# Side-chain replacements in a minibinder against a phage gp6-like connector protein

A phenylalanine sits in a loop toward the C-terminal end of our target, a phage gp6-like head-tail connector protein. That loop and the helices beside it form the site we study here, using a 78-residue helical minibinder.

Target sequence: MLDQVKEFLDIKLEDTSKDIKLKIYISTAEKMIINYLNNDNIDSDYVEENFSEAVILMVSSAYEYQKANINRNVKSETQGDRSRTYIDGNTAFAITEDIKALLPAPYIKTFY

Starting binder sequence: SARNEREVQATLAEMRQLAERLGTETPEGKLILKVAAALGDKWRTSGDTEEQDQRDLVDGIRAVLEFFRRMVARKLAQ

Modelled complex:
Amino acid sequence: MLDQVKEFLDIKLEDTSKDIKLKIYISTAEKMIINYLNNDNIDSDYVEENFSEAVILMVSSAYEYQKANINRNVKSETQGDRSRTYIDGNTAFAITEDIKALLPAPYIKTFY
Amino acid sequence: SARNEREVQATLAEMRQLAERLGTETPEGKLILKVAAALGDKWRTSGDTEEQDQRDLVDGIRAVLEFFRRMVARKLAQ
């Protein structure tokens, strides 16, 4: 999972300076997906095997949000074709409509 | 180190306080508690790592707190 996220962010695999932070973001995104899907049979391994694109996009949003907040008023953007920038604080880790399109519908276990 | 341990525990305690402010029965409160528990587990299993790795872990945990601070602030402002 980590290597896939690093490739998406255009971080060389031998550059390990972000690894610990990215692992935390991956774990957080997985728990958010599990919570959204509301299915006892779905765990972190299942999410990594089946919904890796959703995890990658959620982690990317969080990573770019943190970078933008640190560098306020910096107008430079990454010029790589692999870079995607969502600099809205409400979308960091958020399960947006684009993310929901990558996921199955959540289970509806009960009506209240 | 003892300093890193204190920073992690203070950060996790603040996450739990944020969950309490939203209500631990709310979806957002429950999510914060689940994430805080998972981060606490990651910290406990990292006990034999080098100081720089511990600091990177602390920095990552604090970044998650910052996200939750903003989320809670927006929710309470509604």

All the structures, and all the effects on binding, come from computational prediction rather than from experiments at the bench. We follow a ranked series of variants. Each round makes one or more replacements in the best design so far, the incumbent, and is judged against it. The first incumbent is the starting binder, which the prediction cannot place reliably on the target.

## Round 1: Arg70→Ser

Arg70→Ser, in binder helix 3, is predicted to stabilize the complex. The binder now takes up a defined position, with Ser70 grazing target Tyr86 and Asn90. Such light contact hardly explains the gain, and there is no dependable earlier structure for comparison. One possibility is that the long, charged arginine is hard to accommodate beside the target loop. Ser70 is carried forward.

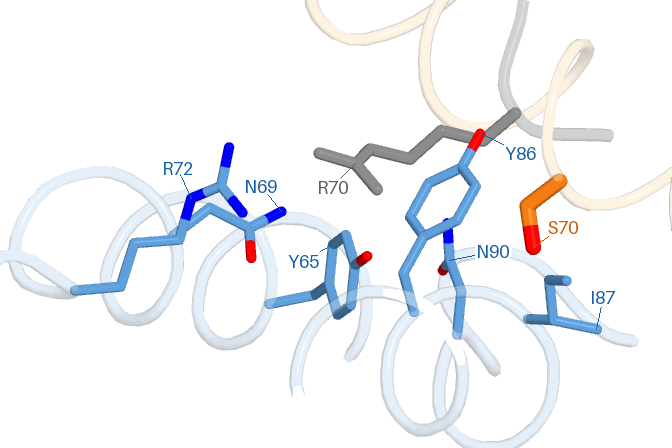
Arg70→Ser near target Tyr86, Asn90 and their neighbors, with the old side chain in gray, the new one in orange and target residues in blue. Here and below, any dashes link polar atoms that lie close in one sampled model; the description keeps to bonds found in a majority of the models.

## Round 2: Asp53→Glu

Lengthening an acidic side chain in helix 3 with Asp53→Glu is predicted to be neutral. Both versions rest against target Ile20. The extra methylene preserves the charge and finds no new partner, which is consistent with the unchanged ranking. The incumbent keeps Asp53.

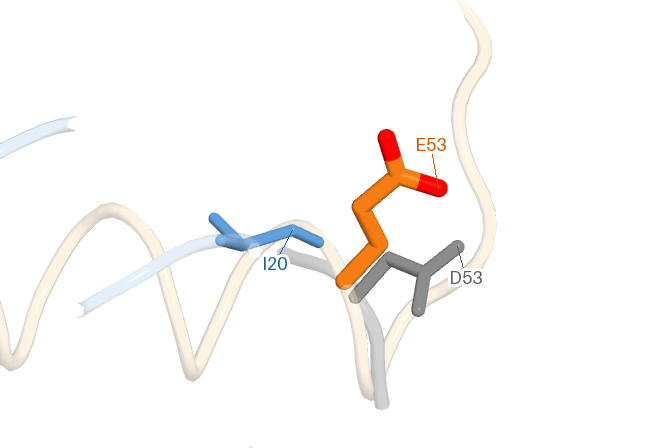
Asp53→Glu beside target Ile20.

## Round 3: Ala63→Phe

The helix 3 replacement Ala63→Phe is predicted to be beneficial. Alanine reaches only target Tyr25 and Gln66. Phenylalanine keeps both and adds the target's helical Ala62 and Tyr65, along with Ala92 and Phe93 in its loop. Binder Phe67 also gains contact with target Asn90.

The ring appears to fill a largely nonpolar space where the target's helices and loop meet. Burying a ring among aromatic neighbors both shields hydrophobic surface from water and adds close packing. Phe63 joins the incumbent.

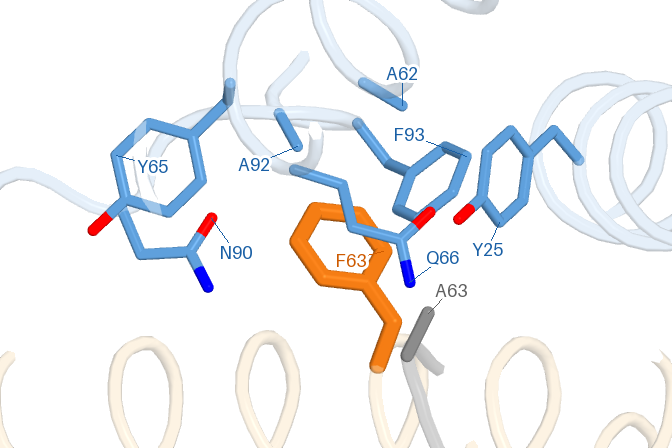
Ala63→Phe among target Tyr25, Ala62, Tyr65, Gln66, Ala92 and Phe93.

## Round 4: Phe63→His

At the same position, Phe63→His is predicted to destabilize the complex. Histidine stays against target Tyr25 and Gln66 and forms a hydrogen bond to that tyrosine, but it loses target Ala62, Tyr65, Ala92 and Phe93. A polar group must give up bonds to water when it enters an interface, so the new hydrogen bond probably cannot repay the lost packing. Phe63 stays.

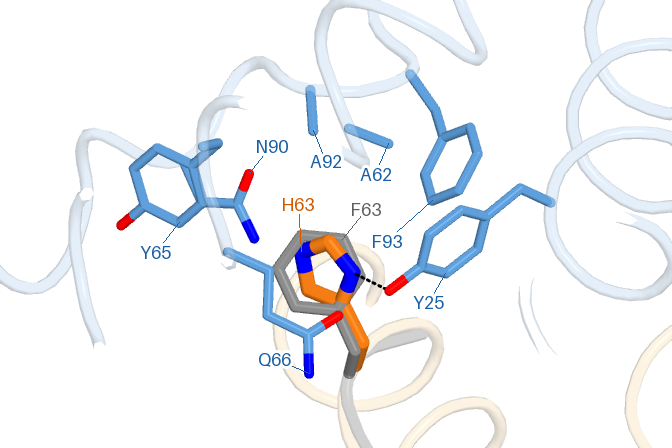
Phe63→His with target Tyr25, Tyr65, Gln66 and Phe93.

## Round 5: Phe67→Asp

One turn farther along helix 3, Phe67→Asp is predicted to be deleterious. Phenylalanine spans target Met32 and the target loop residues Asn90, Thr91, Phe93 and Ala94. Aspartate contacts target Thr91, Ala92 and Phe93, hydrogen bonding to the backbone of the latter two, but no longer reaches Met32, Asn90 or Ala94.

Again, new hydrogen bonds seem a poor exchange for a broad nonpolar surface, and partly burying a charge may add to the cost. The incumbent retains Phe67.

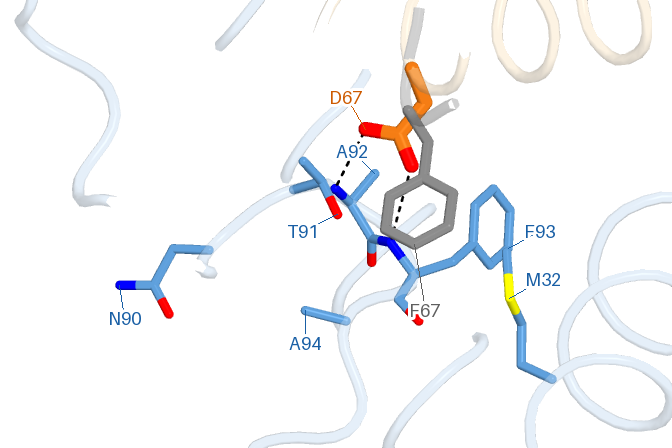
Phe67→Asp beside target Met32 and the loop from Asn90 to Ala94.

## Round 6: Phe63→Tyr/Phe67→Leu/Arg74→Ala

Together, the helix 3 replacements Phe63→Tyr/Phe67→Leu/Arg74→Ala are predicted to destabilize the complex severely. In the incumbent, both phenylalanines meet target Phe93 and its surroundings, while Arg74 brushes target Asn90 and Thr91. The variant has no reliable bound arrangement to inspect.

An added hydroxyl could crowd binder position 63, and leucine could cover less surface at 67, but the loss cannot be assigned to any single replacement. None is kept.

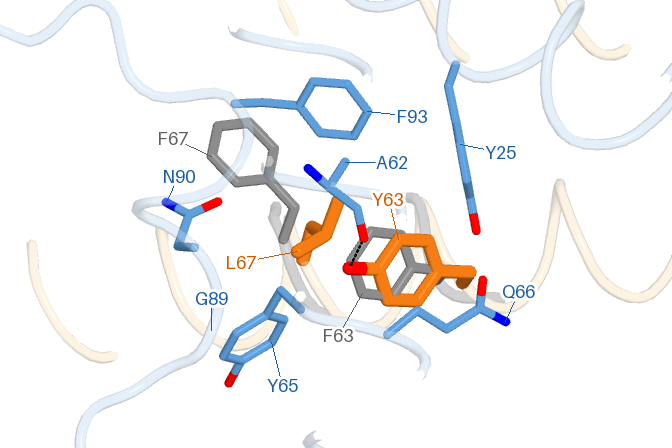
Phe63→Tyr/Phe67→Leu with target Tyr25, Tyr65, Gln66, Asn90 and Phe93.

## Round 7: Asp59→Pro

Asp59→Pro, within helix 3, is predicted to be deleterious. Aspartate lightly touches target Lys21 and Gln66, and proline keeps only the touch on Gln66. Other contacts shift: binder Val64 gains target Tyr25 and binder Phe68 gains target Met32, while binder Asp56 leaves target Ile20.

Proline lacks the backbone NH needed for helical hydrogen bonding, so these shifts may reflect a distorted helix. Asp59 remains.

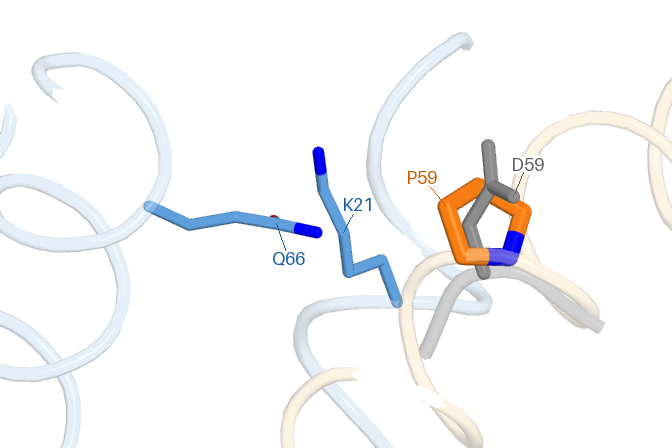
Asp59→Pro near target Lys21 and Gln66.

## Round 8: Asp59→Tyr/Ile61→Tyr/Val64→Ile

The combination Asp59→Tyr/Ile61→Tyr/Val64→Ile is predicted to be strongly deleterious. Beforehand, binder Asp59 skims target Lys21 and Gln66, binder Ile61 skims target Ile24, and binder Val64 lies against target Phe93. Afterward, the binder cannot be placed with confidence.

All three replacements add bulk to helix 3, making crowding plausible, though their separate effects are unknown. The incumbent is unchanged.

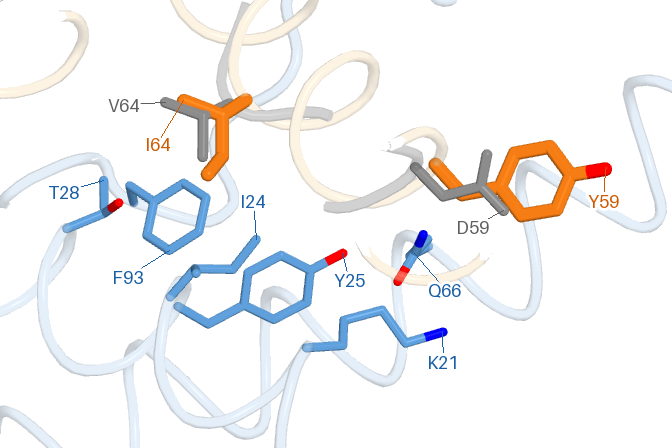
Asp59→Tyr/Val64→Ile with target Lys21, Ile24, Tyr25, Thr28, Gln66 and Phe93.

## Round 9: Leu39→Trp

In binder helix 2, Leu39→Trp is predicted to destabilize the complex. Tryptophan contacts target Ile24, just as leucine does, but binder Leu57 loses its own contact with that residue. The large indole apparently displaces a neighbor without gaining a new partner. Leu39 is retained.

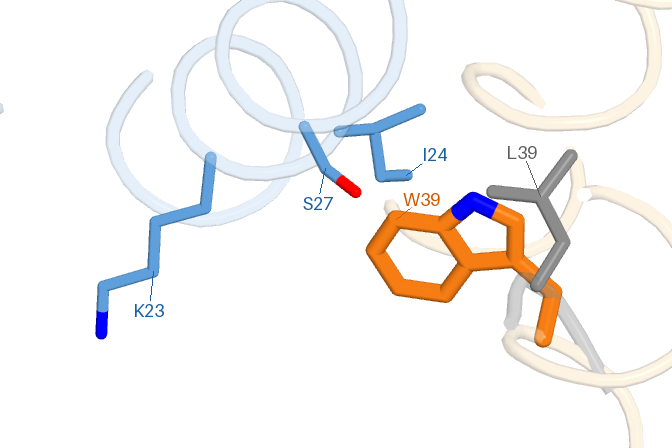
Leu39→Trp facing target Lys23, Ile24 and Ser27.

## Round 10: Leu57→Phe

Leu57→Phe, in helix 3, is predicted to stabilize the complex. Either side chain lies across target Ile20 and Ile24, but with phenylalanine present, binder Ile61 also settles against Ile24.

These two target isoleucines are one helical turn apart and form a hydrophobic ridge. A broad ring may cover it more fully and help seat the adjacent turn of the binder. Phe57 enters the incumbent.

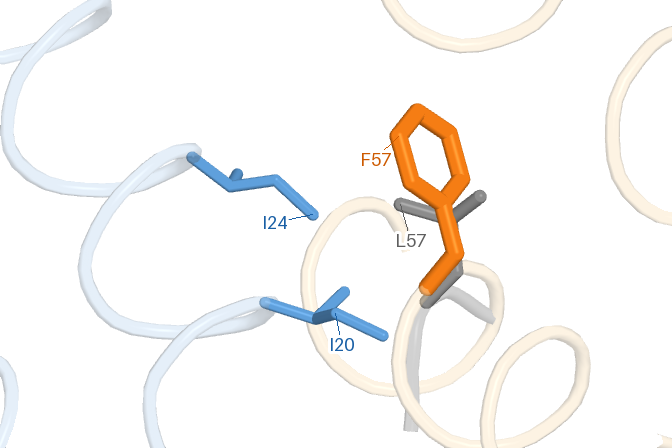
Leu57→Phe against target Ile20 and Ile24.

## Round 11: Lys34→Asn

Replacing a charged residue in helix 2, Lys34→Asn, is predicted to be beneficial. The binder lysine has no persistent target contact, and asparagine only grazes target Lys31, so packing explains little. Removing a positive charge near the target's lysine may relieve repulsion, which can act without direct contact. Asn34 is carried forward.

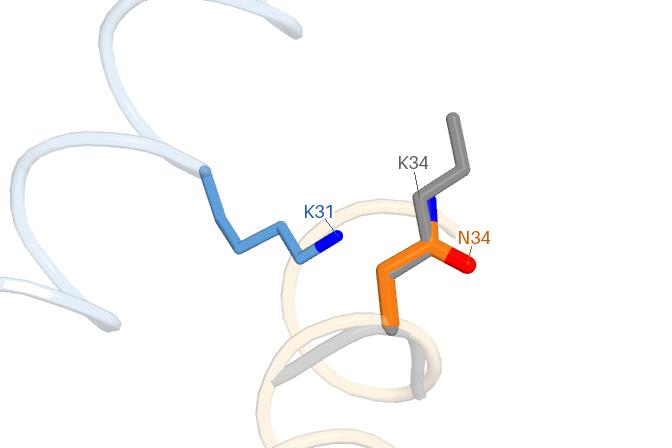
Lys34→Asn near target Lys31.

## Round 12: Asp48→Leu

Asp48→Leu, in a binder loop, is predicted to leave stability about the same. Leucine turns a marginal touch on target Ile20 into real packing, as suits two aliphatic side chains. Meanwhile, binder Val64 loses target Tyr25, and the two effects may offset each other. The incumbent stays as it is.

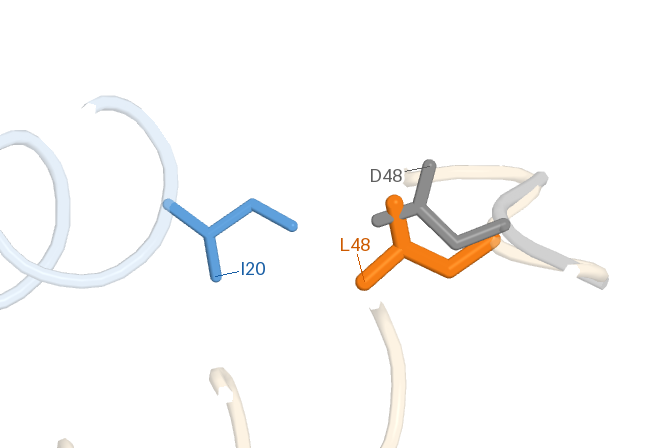
Asp48→Leu beside target Ile20.

## Round 13: Phe57→Ile

A large destabilization is predicted for Phe57→Ile in helix 3. Isoleucine holds on to target Ile20 but no longer reaches Ile24. Binder Ile61 also loses target Ile24, and binder Val64 loses target Tyr25.

Hydrophobicity alone is evidently insufficient here. Leucine and phenylalanine both span the ridge, whereas isoleucine, which branches closer to the backbone, seems poorly shaped to do so. Phe57 stays.

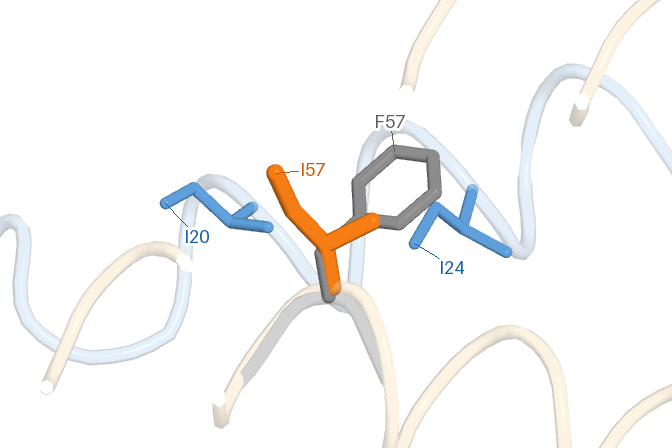
Phe57→Ile with target Ile20 and Ile24.

## Round 14: Lys42→Leu

The helix 2 replacement Lys42→Leu is predicted to be neutral. Lysine donates a hydrogen bond to target Ser27, while leucine instead leans on target Lys23 and Ile24. Binder Val64 also loses target Tyr25. The new nonpolar contact appears to be worth roughly what is surrendered, and the variant does not displace the incumbent.

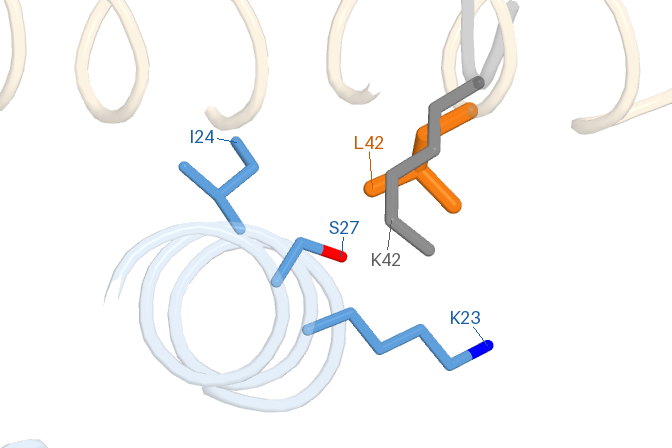
Lys42→Leu alongside target Lys23, Ile24 and Ser27.

## Round 15: Gly60→Ile

Gly60→Ile, in helix 3, is predicted to be highly deleterious. Glycine lies just within reach of target Lys21, Ile24 and Tyr25. Isoleucine presses on the first two, and binder Lys42 gains contact with target Ile24, but binder Asp53, Asp56 and Phe57 all lose target Ile20.

The added side chain probably acts as a wedge. Although glycine is usually unfavorable in a helix, its small size lets two helices approach closely. The incumbent keeps Gly60.

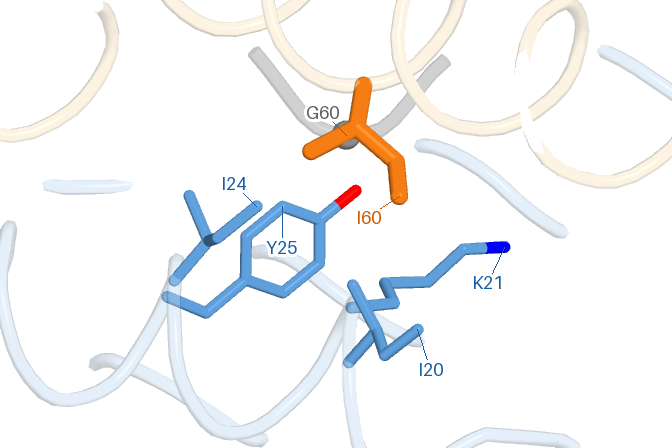
Gly60→Ile opposite target Ile20, Lys21, Ile24 and Tyr25.

## Round 16: Ile61→Met

At the next position in helix 3, Ile61→Met is predicted to make little difference. Isoleucine sits against target Ile24, whereas methionine only brushes it. Since loosening this contact has no clear cost, it probably plays a supporting role. Ile61 remains.

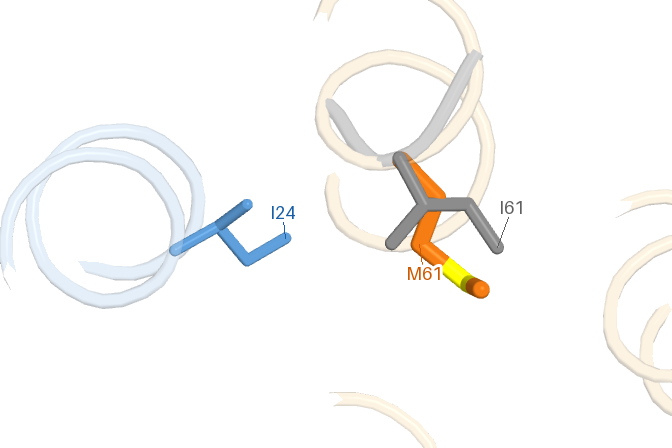
Ile61→Met near target Ile24.

## Round 17: Leu39→Val

Shortening a helix 2 side chain with Leu39→Val is predicted to destabilize the complex. Valine scarcely reaches target Ile24, which leucine contacts fully. Binder Asn34 gains packing against target Lys31, but binder Asp56 loses target Ile20.

With both the larger tryptophan and the smaller valine ranking below it, leucine appears well matched to the available space and is kept.

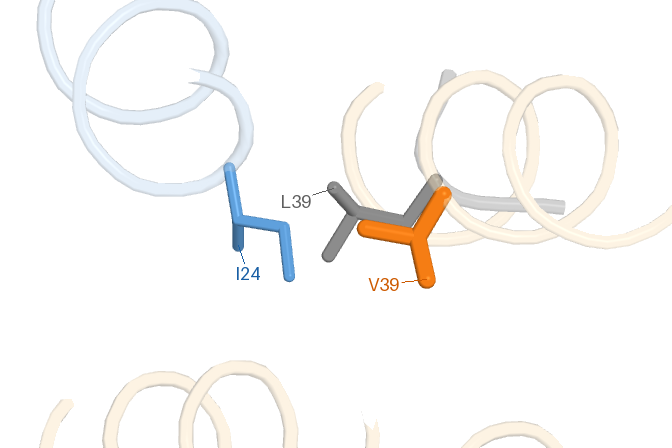
Leu39→Val facing target Ile24.

## Round 18: Val35→Thr/Lys42→Leu/Asp48→Leu

Made together, Val35→Thr/Lys42→Leu/Asp48→Leu are predicted to stabilize the complex. In helix 2, Thr35 keeps valine's contact with target Lys31 and adds target Thr28. Binder Leu42 exchanges the hydrogen bond to target Ser27 for packing against Lys23 and Ile24, and Leu48 in the binder loop closes onto target Ile20. Binder Val64 loses target Tyr25.

Threonine resembles valine in shape, and its hydroxyl may suit these polar neighbors. Each leucine is predicted to be neutral alone, but Thr35 is never tested alone, so the gain could come from it or from the combination. All three are kept.

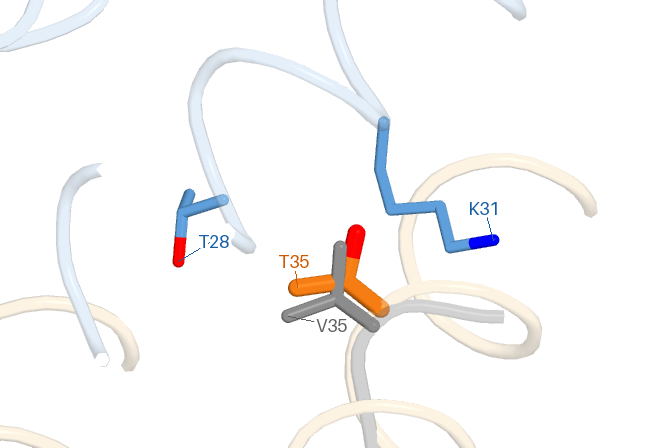
Val35→Thr beside target Thr28 and Lys31.

## The resulting design

The best design of the series carries Lys34→Asn/Val35→Thr/Lys42→Leu/Asp48→Leu/Leu57→Phe/Ala63→Phe/Arg70→Ser. It ranks far above the starting binder, and its interface is predicted with confidence.

Final binder sequence: SARNEREVQATLAEMRQLAERLGTETPEGKLILNTAAALGDLWRTSGLTEEQDQRDFVDGIRFVLEFFRSMVARKLAQ

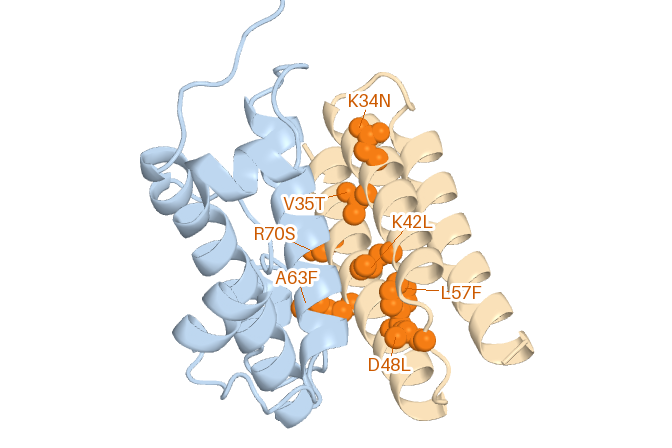
The whole final complex, with the target in pale blue, the binder in pale orange and side chains that differ from the start as orange spheres.

## What this target wants from a binder

The predictions favor aromatic packing around target Phe93. Binder Phe63 bridges that loop and the target helices bearing Tyr25 and Tyr65, while binder Phe67 links the loop to target Met32, with binder Val64 alongside. At the edge, serine is preferred to arginine at binder position 70, and in the final model both Ser70 and binder Arg74 hydrogen bond to the backbone of target Asn90.

On the ridge formed by target Ile20 and Ile24, the predictions favor closely fitted binder residues: phenylalanine at 57, medium-sized leucine at 39 and glycine at 60 for a close approach. Binder positions 42, 48, 53 and 61 tolerate the alternatives tried. Near target Lys31, uncharged asparagine is preferred to lysine at binder position 34.

The predictions disfavor trading the rings at binder positions 63 and 67 for polar groups, even ones that form hydrogen bonds. They also disfavor proline at 59, a bulky side chain at 60, and side chains at 39 or 57 that fall short of target Ile24 or crowd a neighbor away from it.